# A nanobody against a phosphatidylethanolamine-binding protein

The surface covered by this nanobody was mostly loop: an exposed stretch mixing hydrophobic and charged side chains, beside a short strand. It belonged to a phosphatidylethanolamine-binding protein from Ecdysozoa. All structures and binding effects here are model predictions, and none was measured.

Target sequence: MTGLWFFAIIFCVNNFVPVQLEKTLEDHFLKHEVVPDVLSTAPAEYLYVNYRSGAVVNTGNELTPTLVKDIPHVWWDSADHQKLYTVAFVDPDAPSRISPSSRAFLHWLVGNVPGNNVMLGDVIAEYIGSGPGEGSGLHRYVFLVYEQPSELVFMETRVNNTSTENRASFSISAFAEKYDLTLVAGNFYQAAYDDYVPILHEQLGLS

Starting nanobody: QVQLVESGGGLVQPGRSLRLSCAASGYIPSISAMAWYRQAPGKQRELVASILSSGLARYADSVKGRFTISRDNGKNTVYLQMNSLKPEDTAVYYCNVQNPQYWGQGTQVTVSS

Computed backbone of the complex, before any changes:
């Protein structure tokens, strides 16, 4: 008689988790291999990143260099104005995802950020938008926020938005270890070459 | 505009001390670090020490325990006390403000036996 079978079916149905709960921030970081290519673990929170162009970063969506040319507004829910943060923005796919011999390229780095007031921080590398080379395919562009243990003295040579000096082969994980930083939030988009890239390359003295 | 003027360099024997000074003219934002860099012949310029307006300081490994950076915010001046000098400390020493970046003209330090 199938009585035991009915009890087993009833118990199984009551414990199902909706499929939507399986698509977490971690799932996106794993799917796009940001873990492990950039990070050993995924961030616990979304970093909200909105551009003046109207572009919104959403865990691997494709944006264009034109849409992301200007510094974005960033924020995260747990930001505490009594704490200090480091904001980083890197491209692990330099010169390409297939052959990332210069992993990673540093696009923005700001330390001693009080809460989410990034404009009040100590700029180590000035923001430059996406500049993926023609024919290099999609690059991942990764935003990260770390909590600092305290106010920090950064020993890195400062880089402005007209220079690529010290931007190549940057390790965000080594930087975080050096300063005892704790990962809080992150997000990323993908971009390939567009007509803005030659303008950025000229700004950087590459043409 | 900020102008930076270094002083206190010279020729000294190994094991001796020097004190460098850097006077800044103009406004330095409170979040801006002041720093000392050095450049030896044929080498890249390297950061030696940096100090915040709070007095928090950090040093390159090669100078830890021998060099002390200090800052007088009222005089807009940064100092580098260099003790137990070694021949490898021979360089031009540059004063720096970071954000916006300003550089002094440099002062020569020569440590020779």
């Amino acid at each position: 008689m199938t009585g035991l079978w009915f009890f087993a079916i009833i118990f199984c149905v009551n414990n199902f988790v909706p499929v939507q709960l399986e698509k977490t921030l971690e799932d996106h970081f794993l799917k796009h291999e940001v873990v492990p290519d950039v990070l050993s673990t995924a961030p616990a929170e979304y970093l909200y990143v909105n551009y003046r162009s109207g572009a919104v970063v959403n865990t691997g969506n494709e944006l264009t260099p034109t849409l992301v040319k200007d510094i974005p507004h960033v924020w995260w829910d747990s930001a505490d104005h009594q704490k200090l943060y480091t904001v980083a923005f890197v491209d692990p796919d330099a010169p390409s995802r297939i052959s990332p011999s210069s992993r990673a390229f540093l696009h923005w780095l700001v330390g001693n950020v009080p809460g989410n007031n990034v404009m009040l921080g100590d700029v180590i590398a000035e923001y430059i938008g996406s500049g993926p080379g023609e024919g290099s395919g999609l690059h991942r562009y990764v935003f990260l926020v770390y909590e600092q243990p305290s106010e920090l003295v950064f020993m890195e040579t400062r880089v402005n938005n007209t220079s690529t000096e010290n931007r190549a082969s940057f390790s965000i994980s080594a930087f975080a270890e050096k300063y005892d930083l704790t990962l809080v939030a992150g997000n990323f988009y993908q971009a390939a070459y567009d007509d803005y890239v030659p303008i950025l390359h000229e700004q950087l003295g590459l043409s | 505009q900020v102008q930076l003027v270094e002083s206190g360099g010279g020729l000294v024997q190994p094991g001796r001390s020097l004190r460098l000074s850097c006077a800044a003219s103009g406004y330095i934002p409170s979040i801006s670090a002041m720093a000392w860099y050095r450049q030896a012949p044929g080498k890249q310029r390297e950061l030696v020490a940096s100090i915040l307006s709070s007095g928090l300081a950090r040093y390159a490994d090669s100078v830890k325990g021998r060099f002390t950076i200090s800052r007088d915010n009222g005089k807009n001046t940064v100092y580098l006390q260099m003790n137990s000098l070694k021949p490898e400390d021979t360089a031009v020493y540059y004063c720096n403000v970071q954000n916006p970046q300003y550089w002094g003209q440099g002062t020569q330090v020569t440590v020779s036996s």

Residues are numbered sequentially along each chain, without an antibody numbering scheme. The binder's CDR2 lay along target Glu151 to Met155, while CDR3 reached target Asp122, Val123 and Arg158. Each mutant was made from, and compared with, the best design so far, called the reference.

## Tyr59→Met

Binder Tyr59, in CDR2, only grazed target Met155. Replacing it with methionine improved predicted binding, and this mutant became the reference.

Met59 was just as peripheral, and neighbouring binder Arg58 lost its packing against target Tyr179. These contacts did not explain the gain.

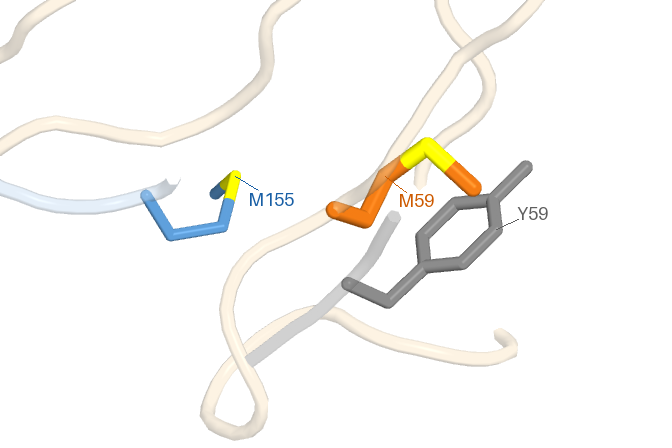
Tyr59→Met beside target Met155, with the old side chain gray, the new one orange and target residues blue. Dashes in these pictures mark polar contacts in a single prediction; only those that persist from model to model count as bonds in the text.

## Asn99→Ala

In CDR3, binder Asn99 hydrogen-bonded to target Asp122 and the backbone of Val123. Alanine here was predicted to weaken binding and was not kept.

Ala99 made no lasting contact with the target. A methyl group cannot replace an amide's hydrogen bonds, which probably accounted for the loss.

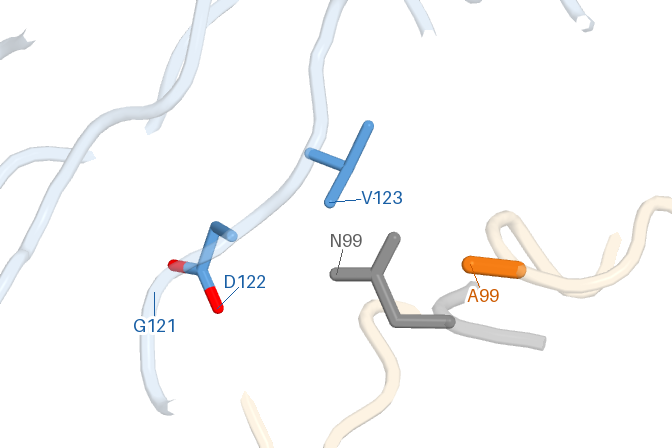
Asn99→Ala with target Gly121, Asp122 and Val123.

## Asn99→Val

The same hydrogen-bonding asparagine was next changed to valine. The binder showed a large loss in computed affinity, so Asn99 stayed.

The mutant could not be placed reliably on the target. Valine also lacks polar groups, and its branching close to the backbone may have strained the loop as well.

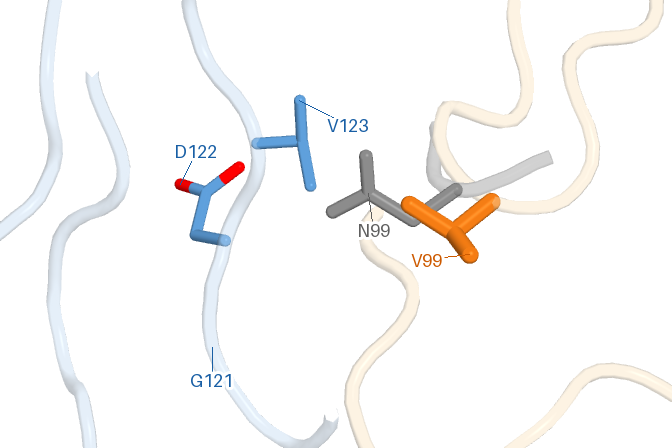
Asn99→Val laid onto the reference pose, with target Gly121, Asp122 and Val123.

## Ala57→Met

Binder Ala57, in CDR2, brushed target Val153 and was lengthened to methionine. The modelled grip loosened, and alanine was retained.

Met57 still made only glancing contact with Val153. The longer chain added no evident packing, though why it did harm was unclear.

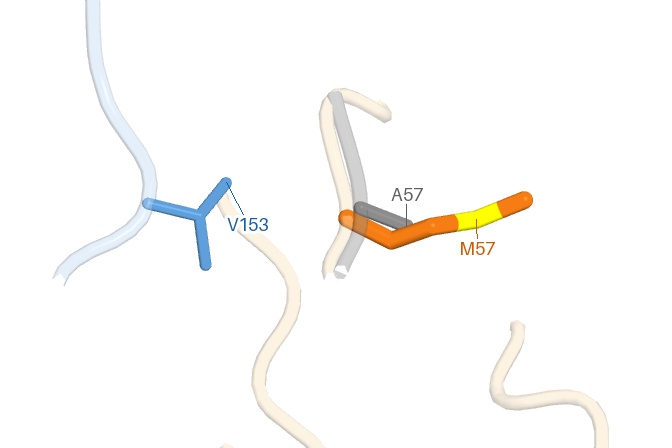
Ala57→Met beside target Val153.

## Ser54→Leu

Binder Ser54, in CDR2, hydrogen-bonded to target Glu151. With leucine in its place, predicted binding became much worse, and the substitution was dropped.

No dependable pose emerged. The likely cost was exchanging a small hydroxyl suited to a carboxylate for a bulky hydrocarbon that could not bond to it.

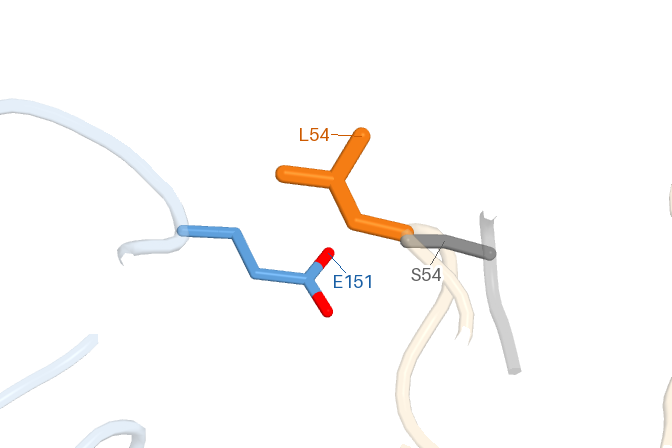
Ser54→Leu beside target Glu151.

## Ile31→Val

Binder Ile31, in CDR1, packed against target Leu120. Shortening it to valine was predicted to leave binding about the same, and the reference kept isoleucine.

Val31 rested against target Gly121 instead. Either branched hydrophobic residue apparently found comparable packing at this edge of the site.

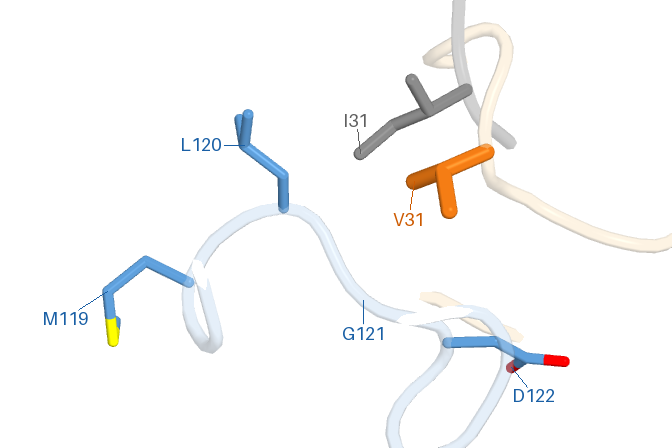
Ile31→Val with target Met119, Leu120, Gly121 and Asp122.

## Leu52→Val

Binder Leu52, in CDR2, lay against target Glu151 and Val153. After the change to valine, computed affinity fell, so leucine remained.

Val52 touched the same residues, but binder Leu56 lost its packing on target Glu151 and Leu152. Binder Asn99 gained a hydrogen bond to the backbone of target Met119, evidently without compensating. Leucine's shape may have helped seat the surrounding CDR2 loop.

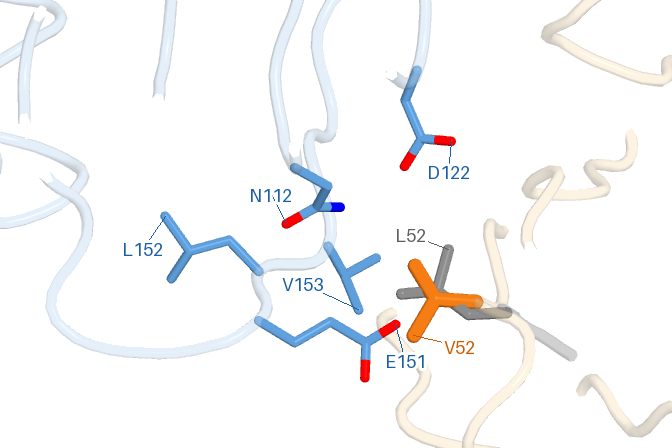
Leu52→Val with target Asn112, Asp122, Glu151, Leu152 and Val153.

## Leu52→Pro

Proline was then put in place of that leucine, over target Glu151 and Val153. The predicted hold weakened sharply, and the mutant was set aside.

Its position on the target was uncertain. Proline restricts the backbone and removes an amide hydrogen, so it plausibly distorted CDR2 while also giving up leucine's reach.

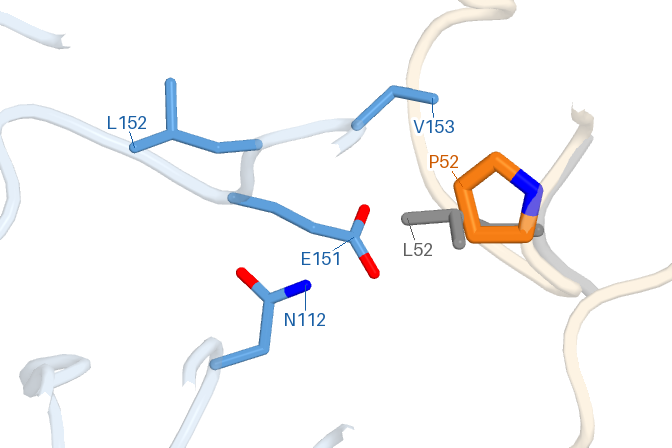
Leu52→Pro laid onto the reference pose, with target Asn112, Glu151, Leu152 and Val153.

## Asn99→His

Binder Asn99, the partner of target Asp122 and the Val123 backbone, was changed to histidine. Predicted binding improved, and this became the reference, carrying Met59 with it.

His99 gave up the asparagine's hydrogen bonds, packed against target Val123 and Glu126, and hydrogen-bonded to Glu126. The imidazole seemed to combine a flat packing face with a donor for the carboxylate, a pairing that neither alanine nor valine offered.

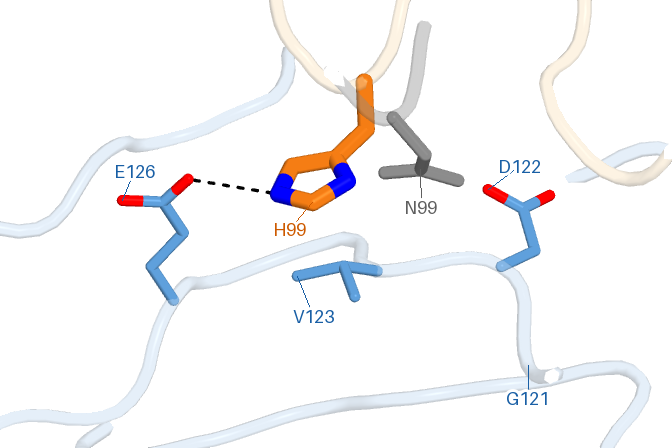
Asn99→His with target Gly121, Asp122, Val123 and Glu126.

## His99→Tyr

Binder His99, now lying on target Val123 and bonded to Glu126, was replaced by tyrosine. This was predicted to weaken binding, and histidine stayed.

Tyr99 kept both the packing and the hydrogen bond, so the contacts alone did not explain the difference. The longer side chain may have reached Glu126 with less favourable geometry.

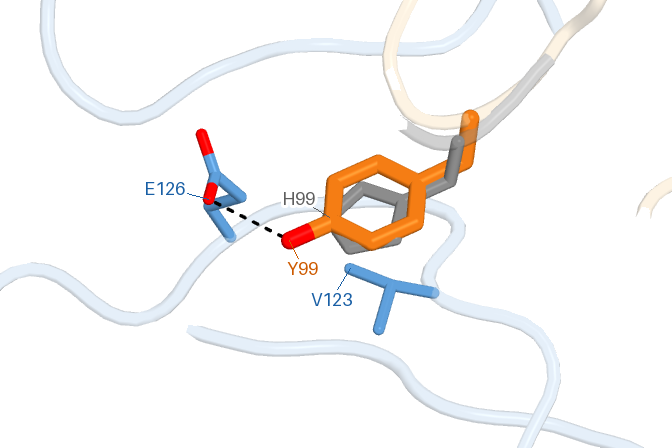
His99→Tyr with target Val123 and Glu126.

## Gln101→Asn

Binder Gln101, in CDR3, packed against target Arg158 and hydrogen-bonded to its backbone. With asparagine there, the binder showed a large drop in computed affinity, and glutamine was kept.

Asn101 had no persistent contact with the target. It carried the same amide on a chain shorter by a methylene, which suggested that reach was essential.

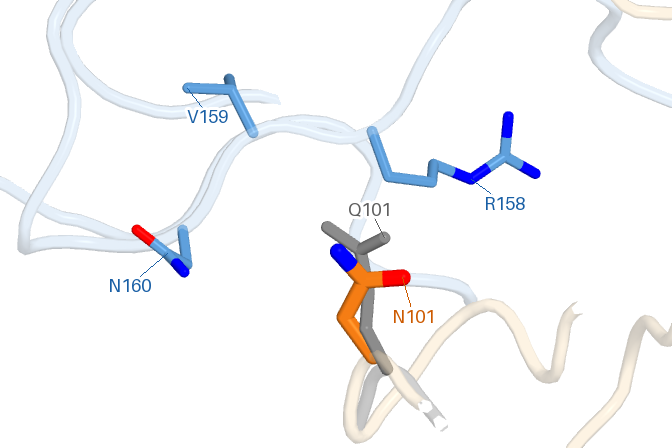
Gln101→Asn with target Arg158, Val159 and Asn160.

## Leu52→Lys

Binder Leu52, packed against target Glu151 and Val153, was altered to lysine. The modelled grip became far looser, and the reference stood.

No convincing pose was found. Although lysine might in principle pair with Glu151, a flexible, charged chain was probably a poor substitute for leucine against the nonpolar Val153.

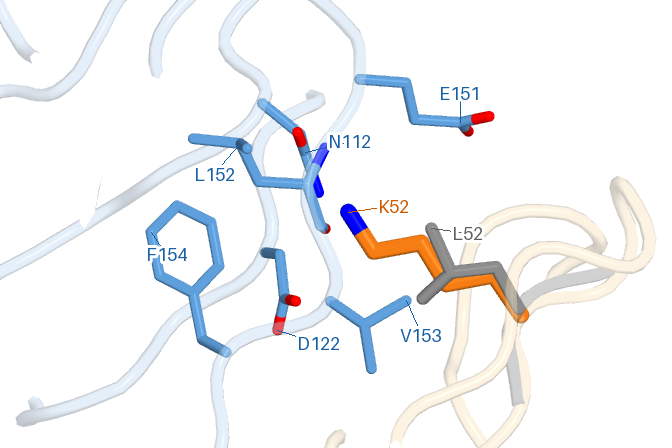
Leu52→Lys laid onto the reference pose, with target Asn112, Asp122, Glu151, Leu152, Val153 and Phe154.

## Leu52→Ile

The same leucine, still over target Glu151 and Val153, was exchanged for its isomer isoleucine. Predicted binding worsened, and the change was not adopted.

Ile52 retained both packing partners. Since isoleucine and valine branch nearer the backbone than leucine does, and both fell short, shape appeared to matter beyond hydrophobicity alone.

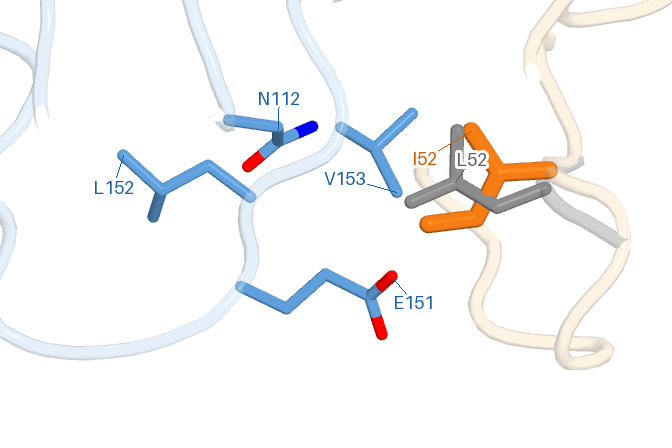
Leu52→Ile with target Asn112, Glu151, Leu152 and Val153.

## Leu56→Phe

Binder Leu56, in CDR2, packed along target Glu151, Leu152 and Val153. Phenylalanine was predicted to weaken binding severely, so leucine was retained.

The complex could not be modelled with confidence. A broad, rigid ring may not have fitted where leucine lay closely against the target loop.

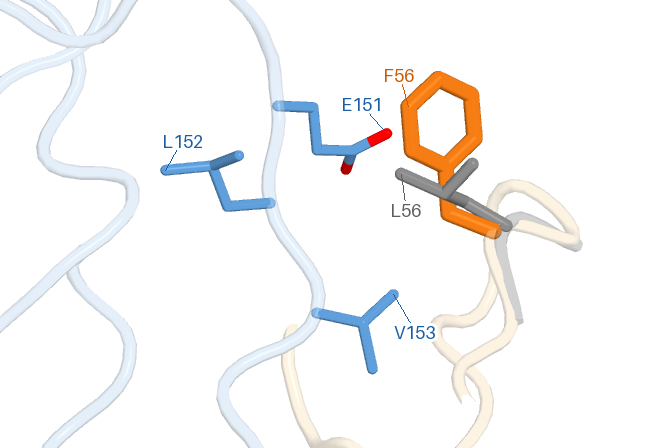
Leu56→Phe laid onto the reference pose, with target Glu151, Leu152 and Val153.

## Ser50→Glu

Binder Ser50, in CDR2, lightly touched target Val153 and Met155. After substitution with glutamate, computed affinity fell steeply, and serine stayed.

The mutant had no well-defined placement. Glutamate would probably have pushed both extra bulk and a charge into a confined, hydrophobic spot.

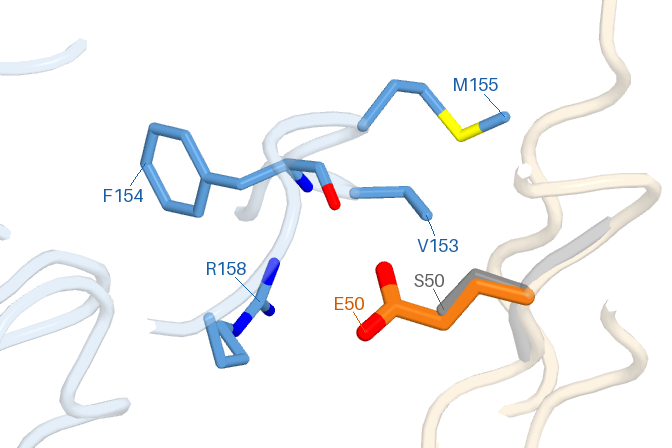
Ser50→Glu laid onto the reference pose, with target Val153, Phe154, Met155 and Arg158.

## Ser50→Tyr

That serine, at the margin of target Val153 and Met155, was also changed to tyrosine. The predicted hold was greatly weakened, and the reference was unchanged.

Again the pose was unreliable. With a charged and a neutral replacement both faring so poorly, lack of room was the simplest inference: light contact need not mean free space.

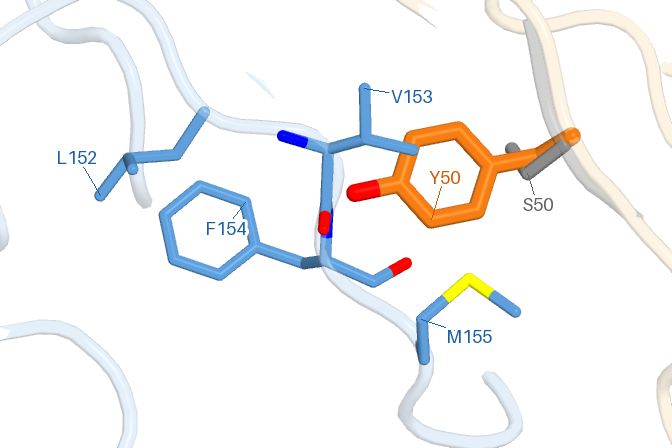
Ser50→Tyr laid onto the reference pose, with target Leu152, Val153, Phe154 and Met155.

## Ser54→Leu with His99 present

Binder Ser54, hydrogen-bonded to target Glu151, was again replaced by leucine, this time in the reference carrying His99. Predicted binding was far worse, and serine was kept.

As before, no trustworthy pose resulted. The altered CDR3 apparently could not make up for placing a bulky nonpolar group against Glu151.

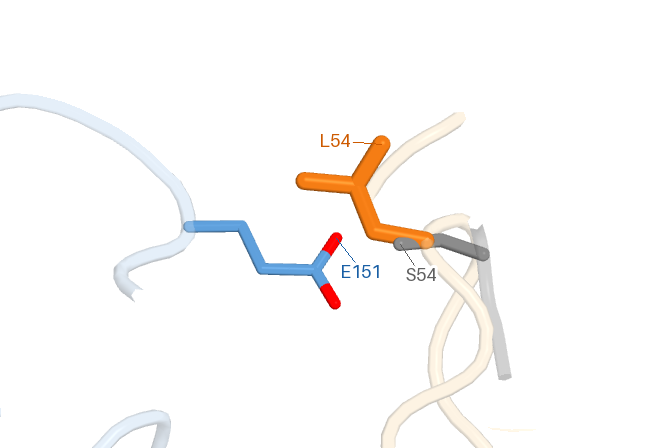
Ser54→Leu beside target Glu151.

## What the target wants from a binder

The best design carried Tyr59→Met and Asn99→His. It was predicted to bind far better than the starting nanobody, and its interface was modelled with confidence.

Final nanobody: QVQLVESGGGLVQPGRSLRLSCAASGYIPSISAMAWYRQAPGKQRELVASILSSGLARMADSVKGRFTISRDNGKNTVYLQMNSLKPEDTAVYYCNVQHPQYWGQGTQVTVSS

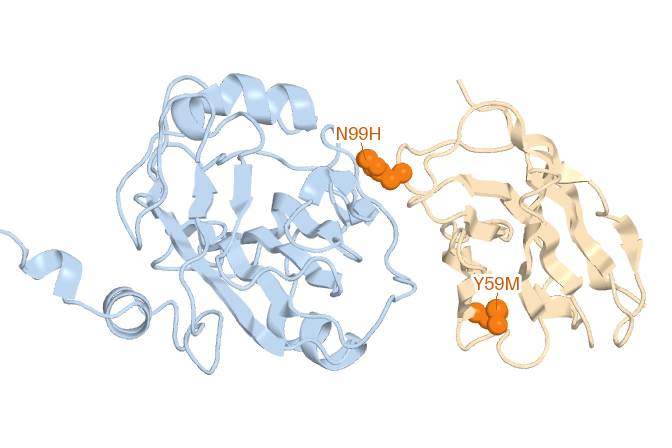
The final complex, with the target pale blue, the binder pale orange and the side chains at Tyr59→Met and Asn99→His shown as orange spheres.

Along target Glu151 to Met155, the predictions favoured close aliphatic packing from binder Leu52 and Leu56, a small hydrogen-bonding Ser54 facing Glu151, and small residues at binder positions 50 and 57. Binder Leu47 and Arg58 also packed on this stretch, but were never varied. Methionine was preferred to tyrosine at position 59 for no clear reason, and position 31 accepted isoleucine or valine near target Leu120 and Gly121.

In CDR3, they favoured polar side chains of the appropriate length: histidine at 99 against target Val123 and Glu126, and glutamine at 101 to reach target Arg158, which the untested binder Gln98 also hydrogen-bonded.

The predictions argued against adding bulk at binder positions 50, 54, 56 and 57, placing charge, proline or β-branching at 52, putting small nonpolar residues or tyrosine at 99, and shortening Gln101.